Interviewer: How does a small protein grip a long helical surface where greasy side chains lie among polar and charged ones? That is the problem posed by the exodeoxyribonuclease VII small subunit from Williamsoniiplasma.

Target: MNQEKTYNQLIEEIMGGLNKLSNSEINMDEAIALFEGNLQKINAAKKALEDYKGKVVKVLADNKIAEFEV

Starting binder, 91 residues: SIEELVEIFNFAKEVHKALVNQILEAIRQQLEVISRFVDSQEDLSEEEKEELKEDFSEIIEEKEEDVLAELGSDDWDEEFKEILEEILEEN

In silico complex, binder last:
Amino acid sequence: MNQEKTYNQLIEEIMGGLNKLSNSEINMDEAIALFEGNLQKINAAKKALEDYKGKVVKVLADNKIAEFEV
Amino acid sequence: SIEELVEIFNFAKEVHKALVNQILEAIRQQLEVISRFVDSQEDLSEEEKEELKEDFSEIIEEKEEDVLAELGSDDWDEEFKEILEEILEEN
């Protein structure tokens, strides 16, 4: 079962795609594929940041509950 | 304590802001890099290069707007207020 990529992994892949676009002898079809692939990874990174907020809210809610059960 | 919750919230909010800015910078770099790629294509006329760069620019501008709309307007303060209100009501 494949795990979802972390935000940091996605950023690393995006930078890798930018490097390939900058430094590789590639044709137009390959360049478009790298460009589109990076757009998909940007969307995934956006979703990972939405998940970050949910985790923070949960931590805050859990601390509220623990503080109250004393 | 409530003070510790406020500190955690503020740090998390600042980290989120920094990460959103990191995504925005990657989007802007992508336009710069694809534009340089287009300019390097010897088989394209100057008119064709300009047209392609404009097409990519439109795509990138739309993505930047999308990221700002979804992440830049996040309701951090509102959700934290709801948690604080629950704490105060239970006291």
């Amino acid at each position: 079962m494949n795990q979802e990529k972390t935000y940091n992994q996605l950023i690393e892949e995006i930078m890798g795609g930018l490097n390939k676009l900058s430094n590789s002898e590639i044709n137009m079809d390959e360049a478009i594929a790298l460009f589109e692939g990076n757009l998909q990874k940007i969307n995934a990174a956006k979703k990972a940041l939405e998940d970050y907020k949910g985790k923070v809210v949960k931590v805050l809610a859990d601390n509220k509950i623990a503080e109250f059960e004393v | 304590s409530i003070e510790e919750l406020v500190e955690i919230f503020n740090f998390a909010k600042e980290v989120h802001k920094a990460l959103v800015n990191q995504i925005l910078e990657a989007i802007r770099q992508q336009l710069e890099v694809i534009s340089r790629f287009v300019d390097s294509q010897e088989d394209l006329s100057e008119e064709e290069k300009e047209e392609l760069k404009e097409d990519f620019s439109e795509i990138i501008e739309e993505k930047e707007e999308d990221v700002l709309a979804e992440l830049g307007s996040d309701d951090w303060d509102e959700e934290f207020k709801e948690i604080l209100e629950e704490i105060l009501e239970e006291n």

Designer: It has to cover the greasy patches while leaving polar groups with partners or water. The binder's first helix runs along the site, its second meets target Phe35 through Leu49, and its third reaches from target Tyr52 to Lys64. Every structure and outcome here is computed, not measured.

Interviewer: With that design as the baseline, how does the binder fare with Gln22→Met/Ile59→Leu?

Designer: It probably underperforms. In the first helix, Gln22 hydrogen-bonds to target Tyr7 and rests against Ile11, whereas Met only grazes both. Leu59 keeps target Phe35 and adds Leu39, so the lost hydrogen bond is the likelier cost. The baseline stays.

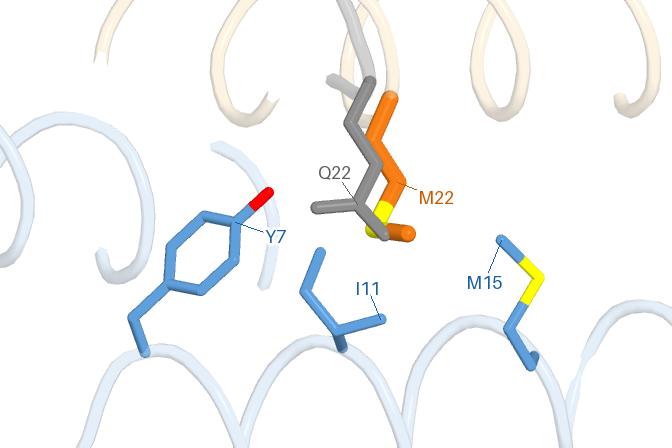
Gln22→Met beside target Tyr7, Ile11 and Met15, with the old side chain gray, the new one orange and target residues blue. Dashes in these pictures mark polar contacts in a single prediction; some don't hold up in repeat predictions, and the text doesn't count them.

Interviewer: Would His16→Leu/Gln30→Thr count as affinity maturation?

Designer: Yes, predicted affinity rises, and this becomes the baseline. Both edits are in the first helix. His16 lies against target Tyr52, while Leu reaches Leu49 and Lys53, whose hydrocarbon stem suits a nonpolar neighbour. Thr30 gives up target Leu18 and a hydrogen bond to the Phe35 backbone, but still touches Phe35 and bonds to Asn38. Binder Gln29 now covers that leucine. Either edit could account for the gain.

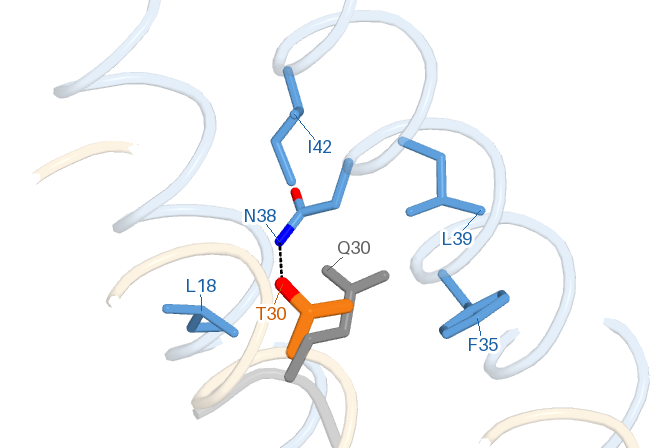
Gln30→Thr near target Leu18, Phe35 and Asn38.

Interviewer: What would you expect from Val33→Ala/Leu52→Lys?

Designer: Roughly unchanged binding in the prediction, so neither is kept. Ala33 retains target Leu21 but loses Leu18, while Lys52, in the second helix, leans on target Met28, which Leu hardly reaches. Small losses and gains may cancel.

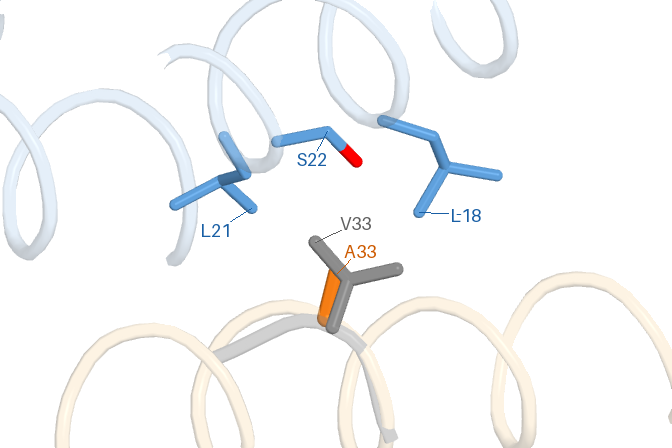
Val33→Ala beside target Leu18, Leu21 and Ser22.

Interviewer: Where does Ile34→Leu/Phe56→Tyr belong: stronger, weaker or no change?

Designer: Weaker, as modelled, and it is dropped. Leu34 still meets target Ala31 and Phe35, and Tyr56 still meets Phe35, but binder Ile59 loses that ring. The cluster around it may be sensitive to shape, though these contacts explain little.

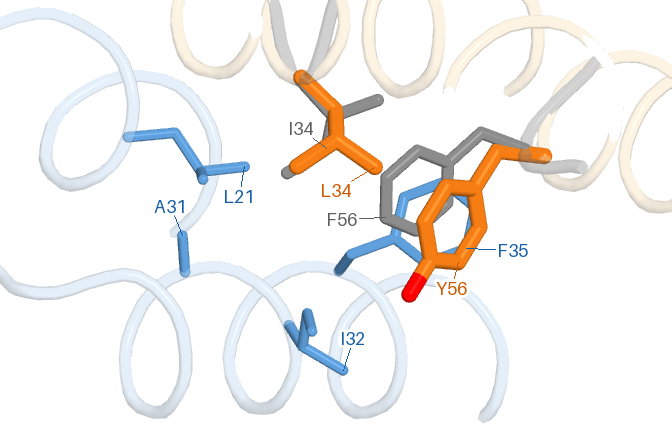
Ile34→Leu/Phe56→Tyr around target Ala31, Ile32 and Phe35.

Interviewer: What does Gln29→Leu/Glu79→Lys do to the bound state?

Designer: Its predicted stability is about the same. Leu29 covers target Leu18 as Gln does, and Lys79, in the third helix, settles against target Val57, while binder Ile87 loses Lys64 and Phe68. The baseline stands.

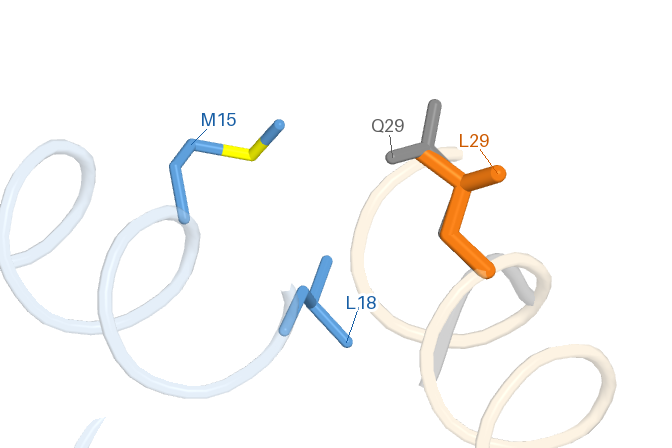
Gln29→Leu beside target Met15 and Leu18.

Interviewer: How does Thr30→Arg/Leu71→Phe compare with the baseline?

Designer: It probably underperforms by a wide margin, with no reliable bound arrangement emerging. Thr30 fits against target Phe35 and Asn38, and Leu71 against Lys46, Leu49 and Glu50. Both replacements are bulkier, and Arg brings charge, so crowding is plausible at either site. The variant is discarded.

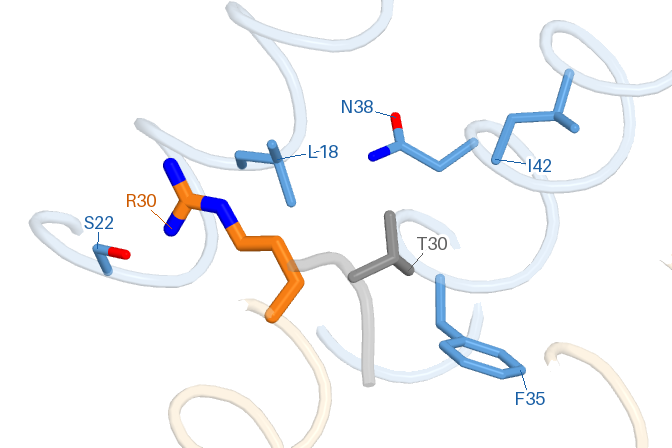
Thr30→Arg laid onto the baseline's pose, near target Leu18, Phe35 and Asn38.

Interviewer: Does Glu4→Arg/Ile23→Leu mature affinity?

Designer: Yes, according to the prediction, and both edits enter the baseline. Position 4 makes no lasting target contact either way. Midway along the first helix, Ile23 touches target Tyr7, Ala45 and Leu49, whereas Leu meets Ile42, Ala45 and Lys46 and its backbone hydrogen-bonds to Tyr7. Binder Ile59 also gains target Leu39. Branching farther from the backbone may seat the helix better, although a charge effect from Arg4 remains possible.

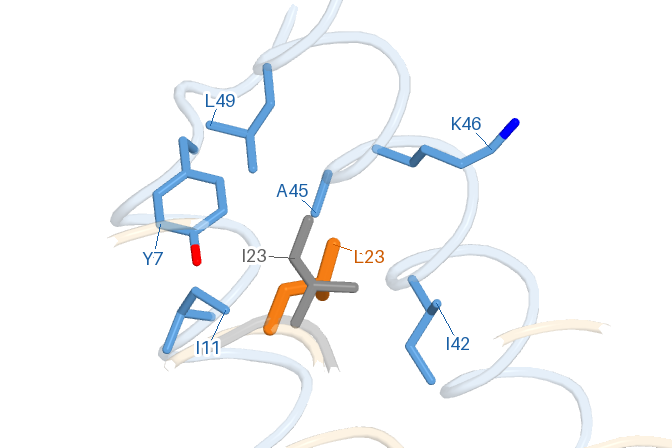
Ile23→Leu among target Tyr7, Ile42, Ala45, Lys46 and Leu49.

Interviewer: What should we expect with Val15→His/Ile34→Arg?

Designer: Much weaker binding, likely, and in a different pose. His15 loses valine's contact with target Tyr52 and only brushes Ile11. Arg34 leaves target Ala31 and Phe35 for Met28. Polar groups presumably suit these nonpolar contacts poorly, and neither is kept.

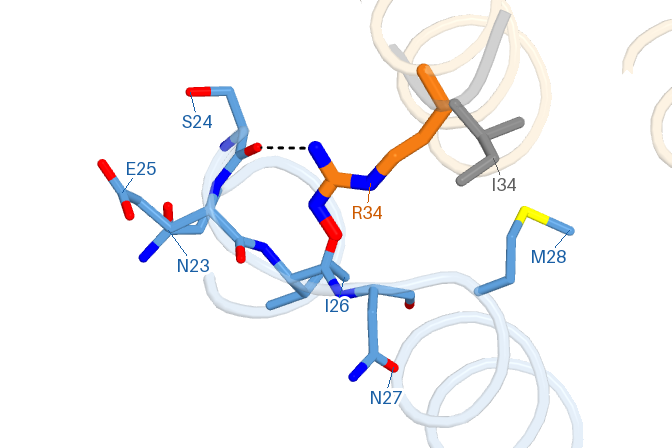
Ile34→Arg near target Ile26, Asn27 and Met28, with the old binder laid onto the new pose.

Interviewer: Sort Leu23→Ile/Asp75→Glu for me: stronger, weaker or unchanged?

Designer: A weaker binder is predicted, so the baseline holds. Ile23 returns to its earlier contacts, without the backbone bond to target Tyr7. In the third helix, Asp75 forms a salt bridge with target Lys53 that the longer Glu loses. This fits a preference for Leu23, but the lost bridge could also contribute.

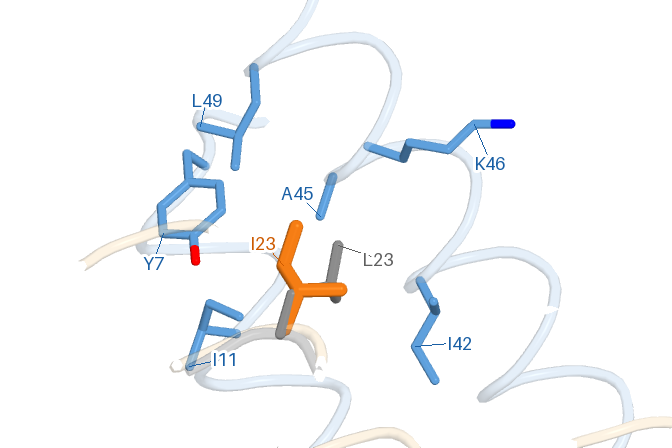
Leu23→Ile among target Tyr7, Ile42, Ala45 and Leu49.

Interviewer: How would you characterise the bound state with Leu23→Pro/Ile87→Thr?

Designer: Severely destabilised in the model, with no trustworthy pose, so we leave it. Proline lacks the amide hydrogen a helix needs and may distort the stretch facing target Tyr7 and Ile42. Thr87 also offers less nonpolar surface where Ile meets target Lys64 and Phe68.

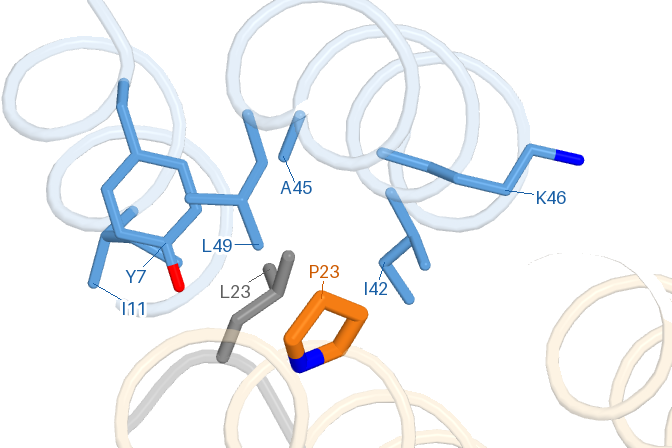
Leu23→Pro near target Tyr7, Ile42, Ala45 and Lys46.

Interviewer: Evaluate Leu16→Glu/Val67→Tyr against the baseline.

Designer: It probably falls short and is set aside. Glu16 abandons target Tyr52 and Lys53, and binder Ala12 and Val15 lose Tyr52 too. In the second helix, Tyr67 keeps valine's contact with target Lys46 and adds a hydrogen bond to the Ile42 backbone. That seems insufficient to offset a charge on the face that covers the target's Tyr52.

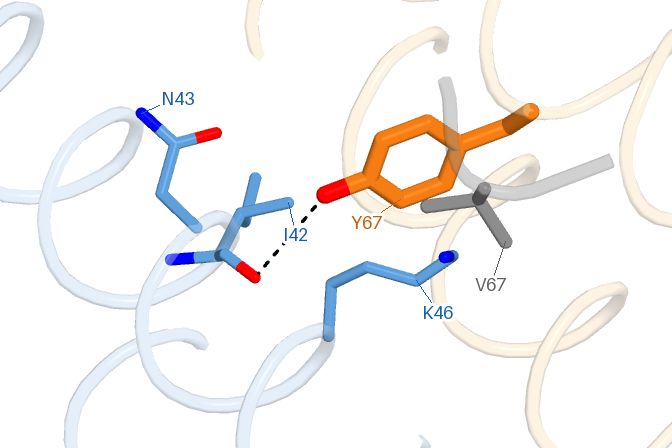
Val67→Tyr beside target Ile42, Asn43 and Lys46.

Interviewer: Is Ala12→Arg/Glu79→Arg an affinity-maturing change?

Designer: No, predicted affinity erodes sharply, and no dependable pose forms. Ala12 nestles against target Val56, its backbone bonded to Tyr52, probably leaving little room for Arg. Glu79 scarcely reaches target Val57, and Lys there is tolerated in an earlier variant, so position 12 is the stronger suspect. Neither edit survives.

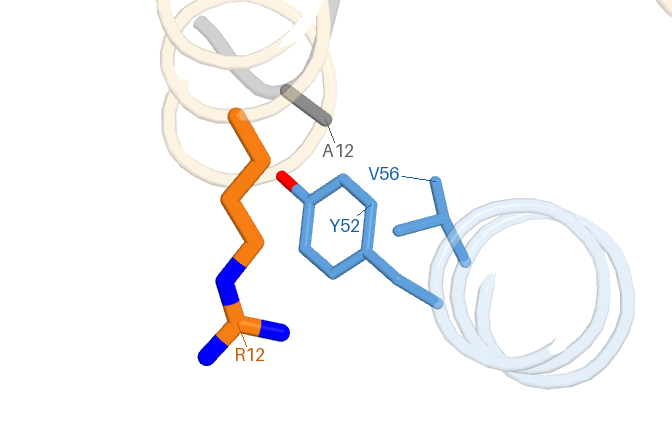
Ala12→Arg laid onto the baseline's pose, beside target Tyr52 and Val56.

Interviewer: What would Val67→Gly/Glu90→Asn do?

Designer: Expect weaker binding, likely, leaving the baseline in place. Gly67 loses target Lys46, and Asn90, near the binder's end, loses target Phe68. Binder Lys63 and Glu70 also lose their polar links to target Asn43 and Lys46. Glycine may loosen the second helix as well as removing a contact.

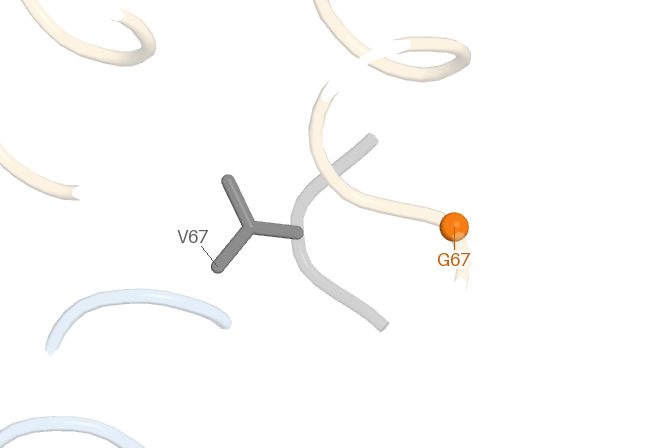
Val67→Gly, with the old binder laid onto the new pose and no target residue close enough to draw.

Interviewer: Which bin takes Leu23→Phe/Glu79→Asp?

Designer: Weaker, by a large predicted margin, so it is dropped. Phe23 keeps target Ile42 but trades Tyr7, Ala45 and Lys46 for Leu18, Phe35, Asn38 and Leu39. Asp79 stays peripheral, just brushing target Lys53. The ring probably cannot fit leucine's space and shifts the binder along the site.

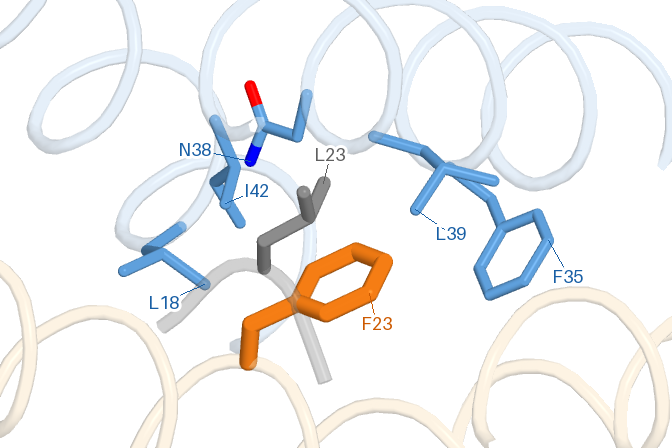
Leu23→Phe near target Leu18, Phe35, Leu39 and Ile42, with the old binder laid onto the new pose.

Interviewer: How is the bound state affected by Leu16→Val/Gln22→Glu?

Designer: It is essentially unaltered in the prediction, and the baseline remains. Val16 keeps target Tyr52 and Lys53, although binder Ala12 and Val15 lose their links to that tyrosine. Glu22 preserves the hydrogen bond to target Tyr7 and the contact with Ile11. Unlike Glu16 and Met22, these replacements retain the chemistry their positions seem to need.

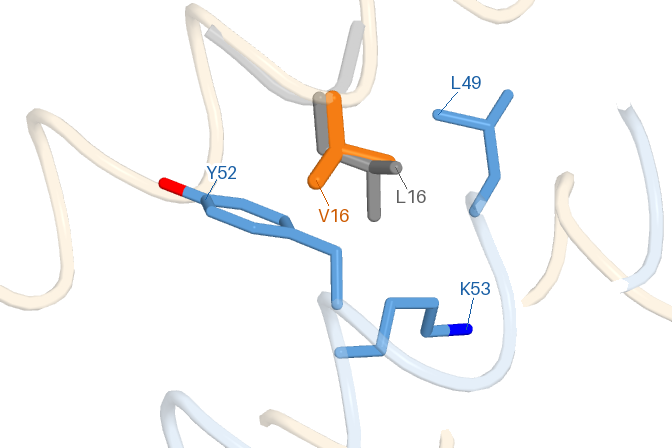
Leu16→Val beside target Leu49, Tyr52 and Lys53.

Interviewer: How does Glu42→Lys/Glu90→Asn measure up?

Designer: It probably matches the baseline and is not adopted. Binder position 42 lies in a loop with no stable target contact, whichever its charge. Asn90 again loses target Phe68, apparently at little cost, which points to Gly67 as the trouble in the earlier pairing.

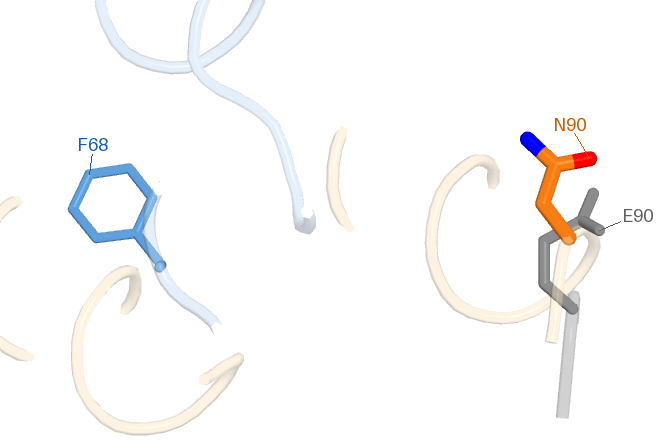
Glu90→Asn near target Phe68.

Interviewer: Would Leu44→Tyr/Ile60→Leu mature affinity?

Designer: No, computed affinity stays flat, so nothing is carried forward. Tyr44, in the loop, reaches target Met28 more fully than Leu does, and Leu60, in the second helix, keeps target Phe35. Swapping nonpolar side chains seems tolerable here.

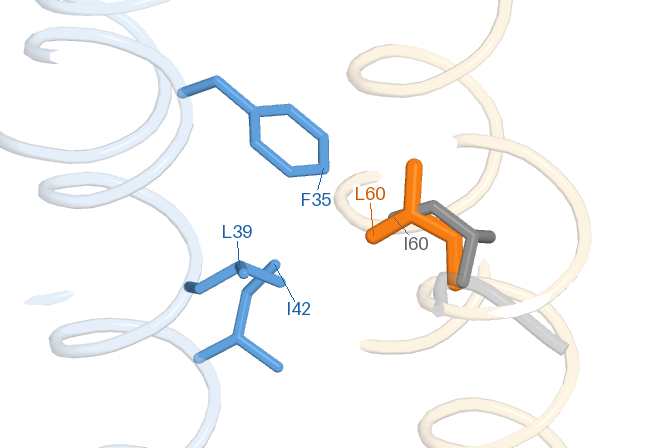
Ile60→Leu beside target Phe35, Leu39 and Ile42.

Interviewer: What do you expect of Ile27→Pro/Leu52→Ile?

Designer: Weaker binding, probably, so it is not kept. Pro27 still touches target Ile42, and Ile52 loses only a glancing contact with target Met28. However, binder Ile59 and Val67 lose target Leu39 and Lys46. Proline may bend the first helix and disturb how the second sits.

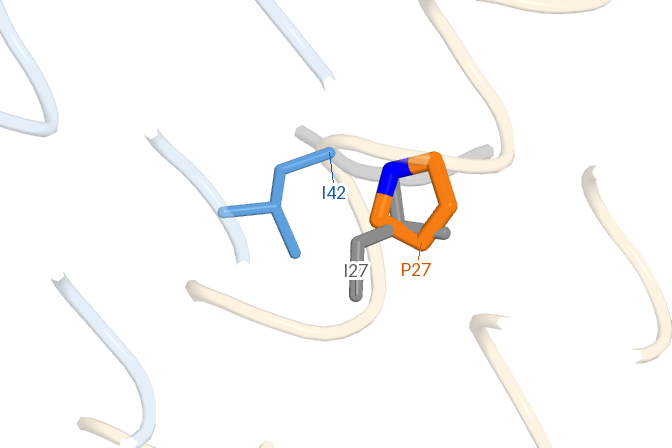
Ile27→Pro beside target Ile42.

Interviewer: Which design comes out best overall?

Designer: The one carrying Glu4→Arg/His16→Leu/Ile23→Leu/Gln30→Thr. It is predicted to bind far better than the start, with a confidently modelled interface.

Its sequence: SIERLVEIFNFAKEVLKALVNQLLEAIRQTLEVISRFVDSQEDLSEEEKEELKEDFSEIIEEKEEDVLAELGSDDWDEEFKEILEEILEEN

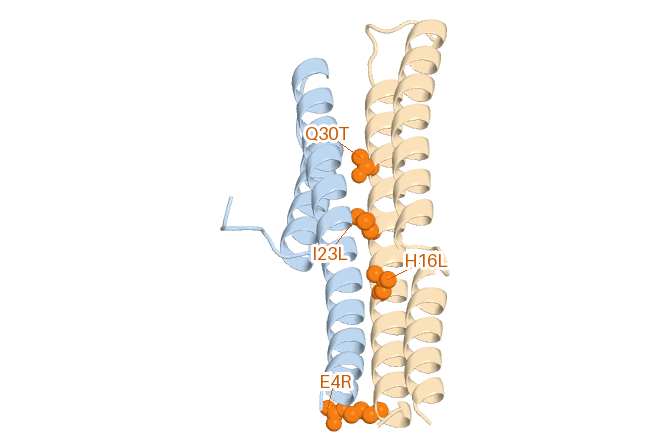
The whole final complex, with the target pale blue, the binder pale orange and side chains that differ from the start as orange spheres.

Interviewer: So what does this target want from a binder?

Designer: The predictions favor an unbroken first helix with closely fitted side chains. That means small Ala12 against target Val56, nonpolar Val15 and Leu or Val at 16 by target Tyr52, and Leu23 against target Ile42, Ala45 and Lys46. Among them belong hydrogen-bonding residues: Gln or Glu at 22 for target Tyr7, and compact Thr30 for target Asn38.

They also favor a nonpolar cluster of binder Ile34, Phe56, Ile59 and Ile60 around target Phe35, with Val67 and Leu71 along target Lys46. Binder Glu70, Asp75 and Glu86 pair with target Lys46, Lys53 and Lys64, while binder Trp76 and Phe80 cover target Val56 and Leu60. Peripheral binder positions such as 42, 44 and 90 look forgiving.

Since the edits come in pairs, the cautions are inferences. The predictions disfavor proline or glycine within the contacting helices, bulky residues at binder positions 12, 23 and 30, and charge at 16 or 34. They favor keeping the fit over simply adding contacts.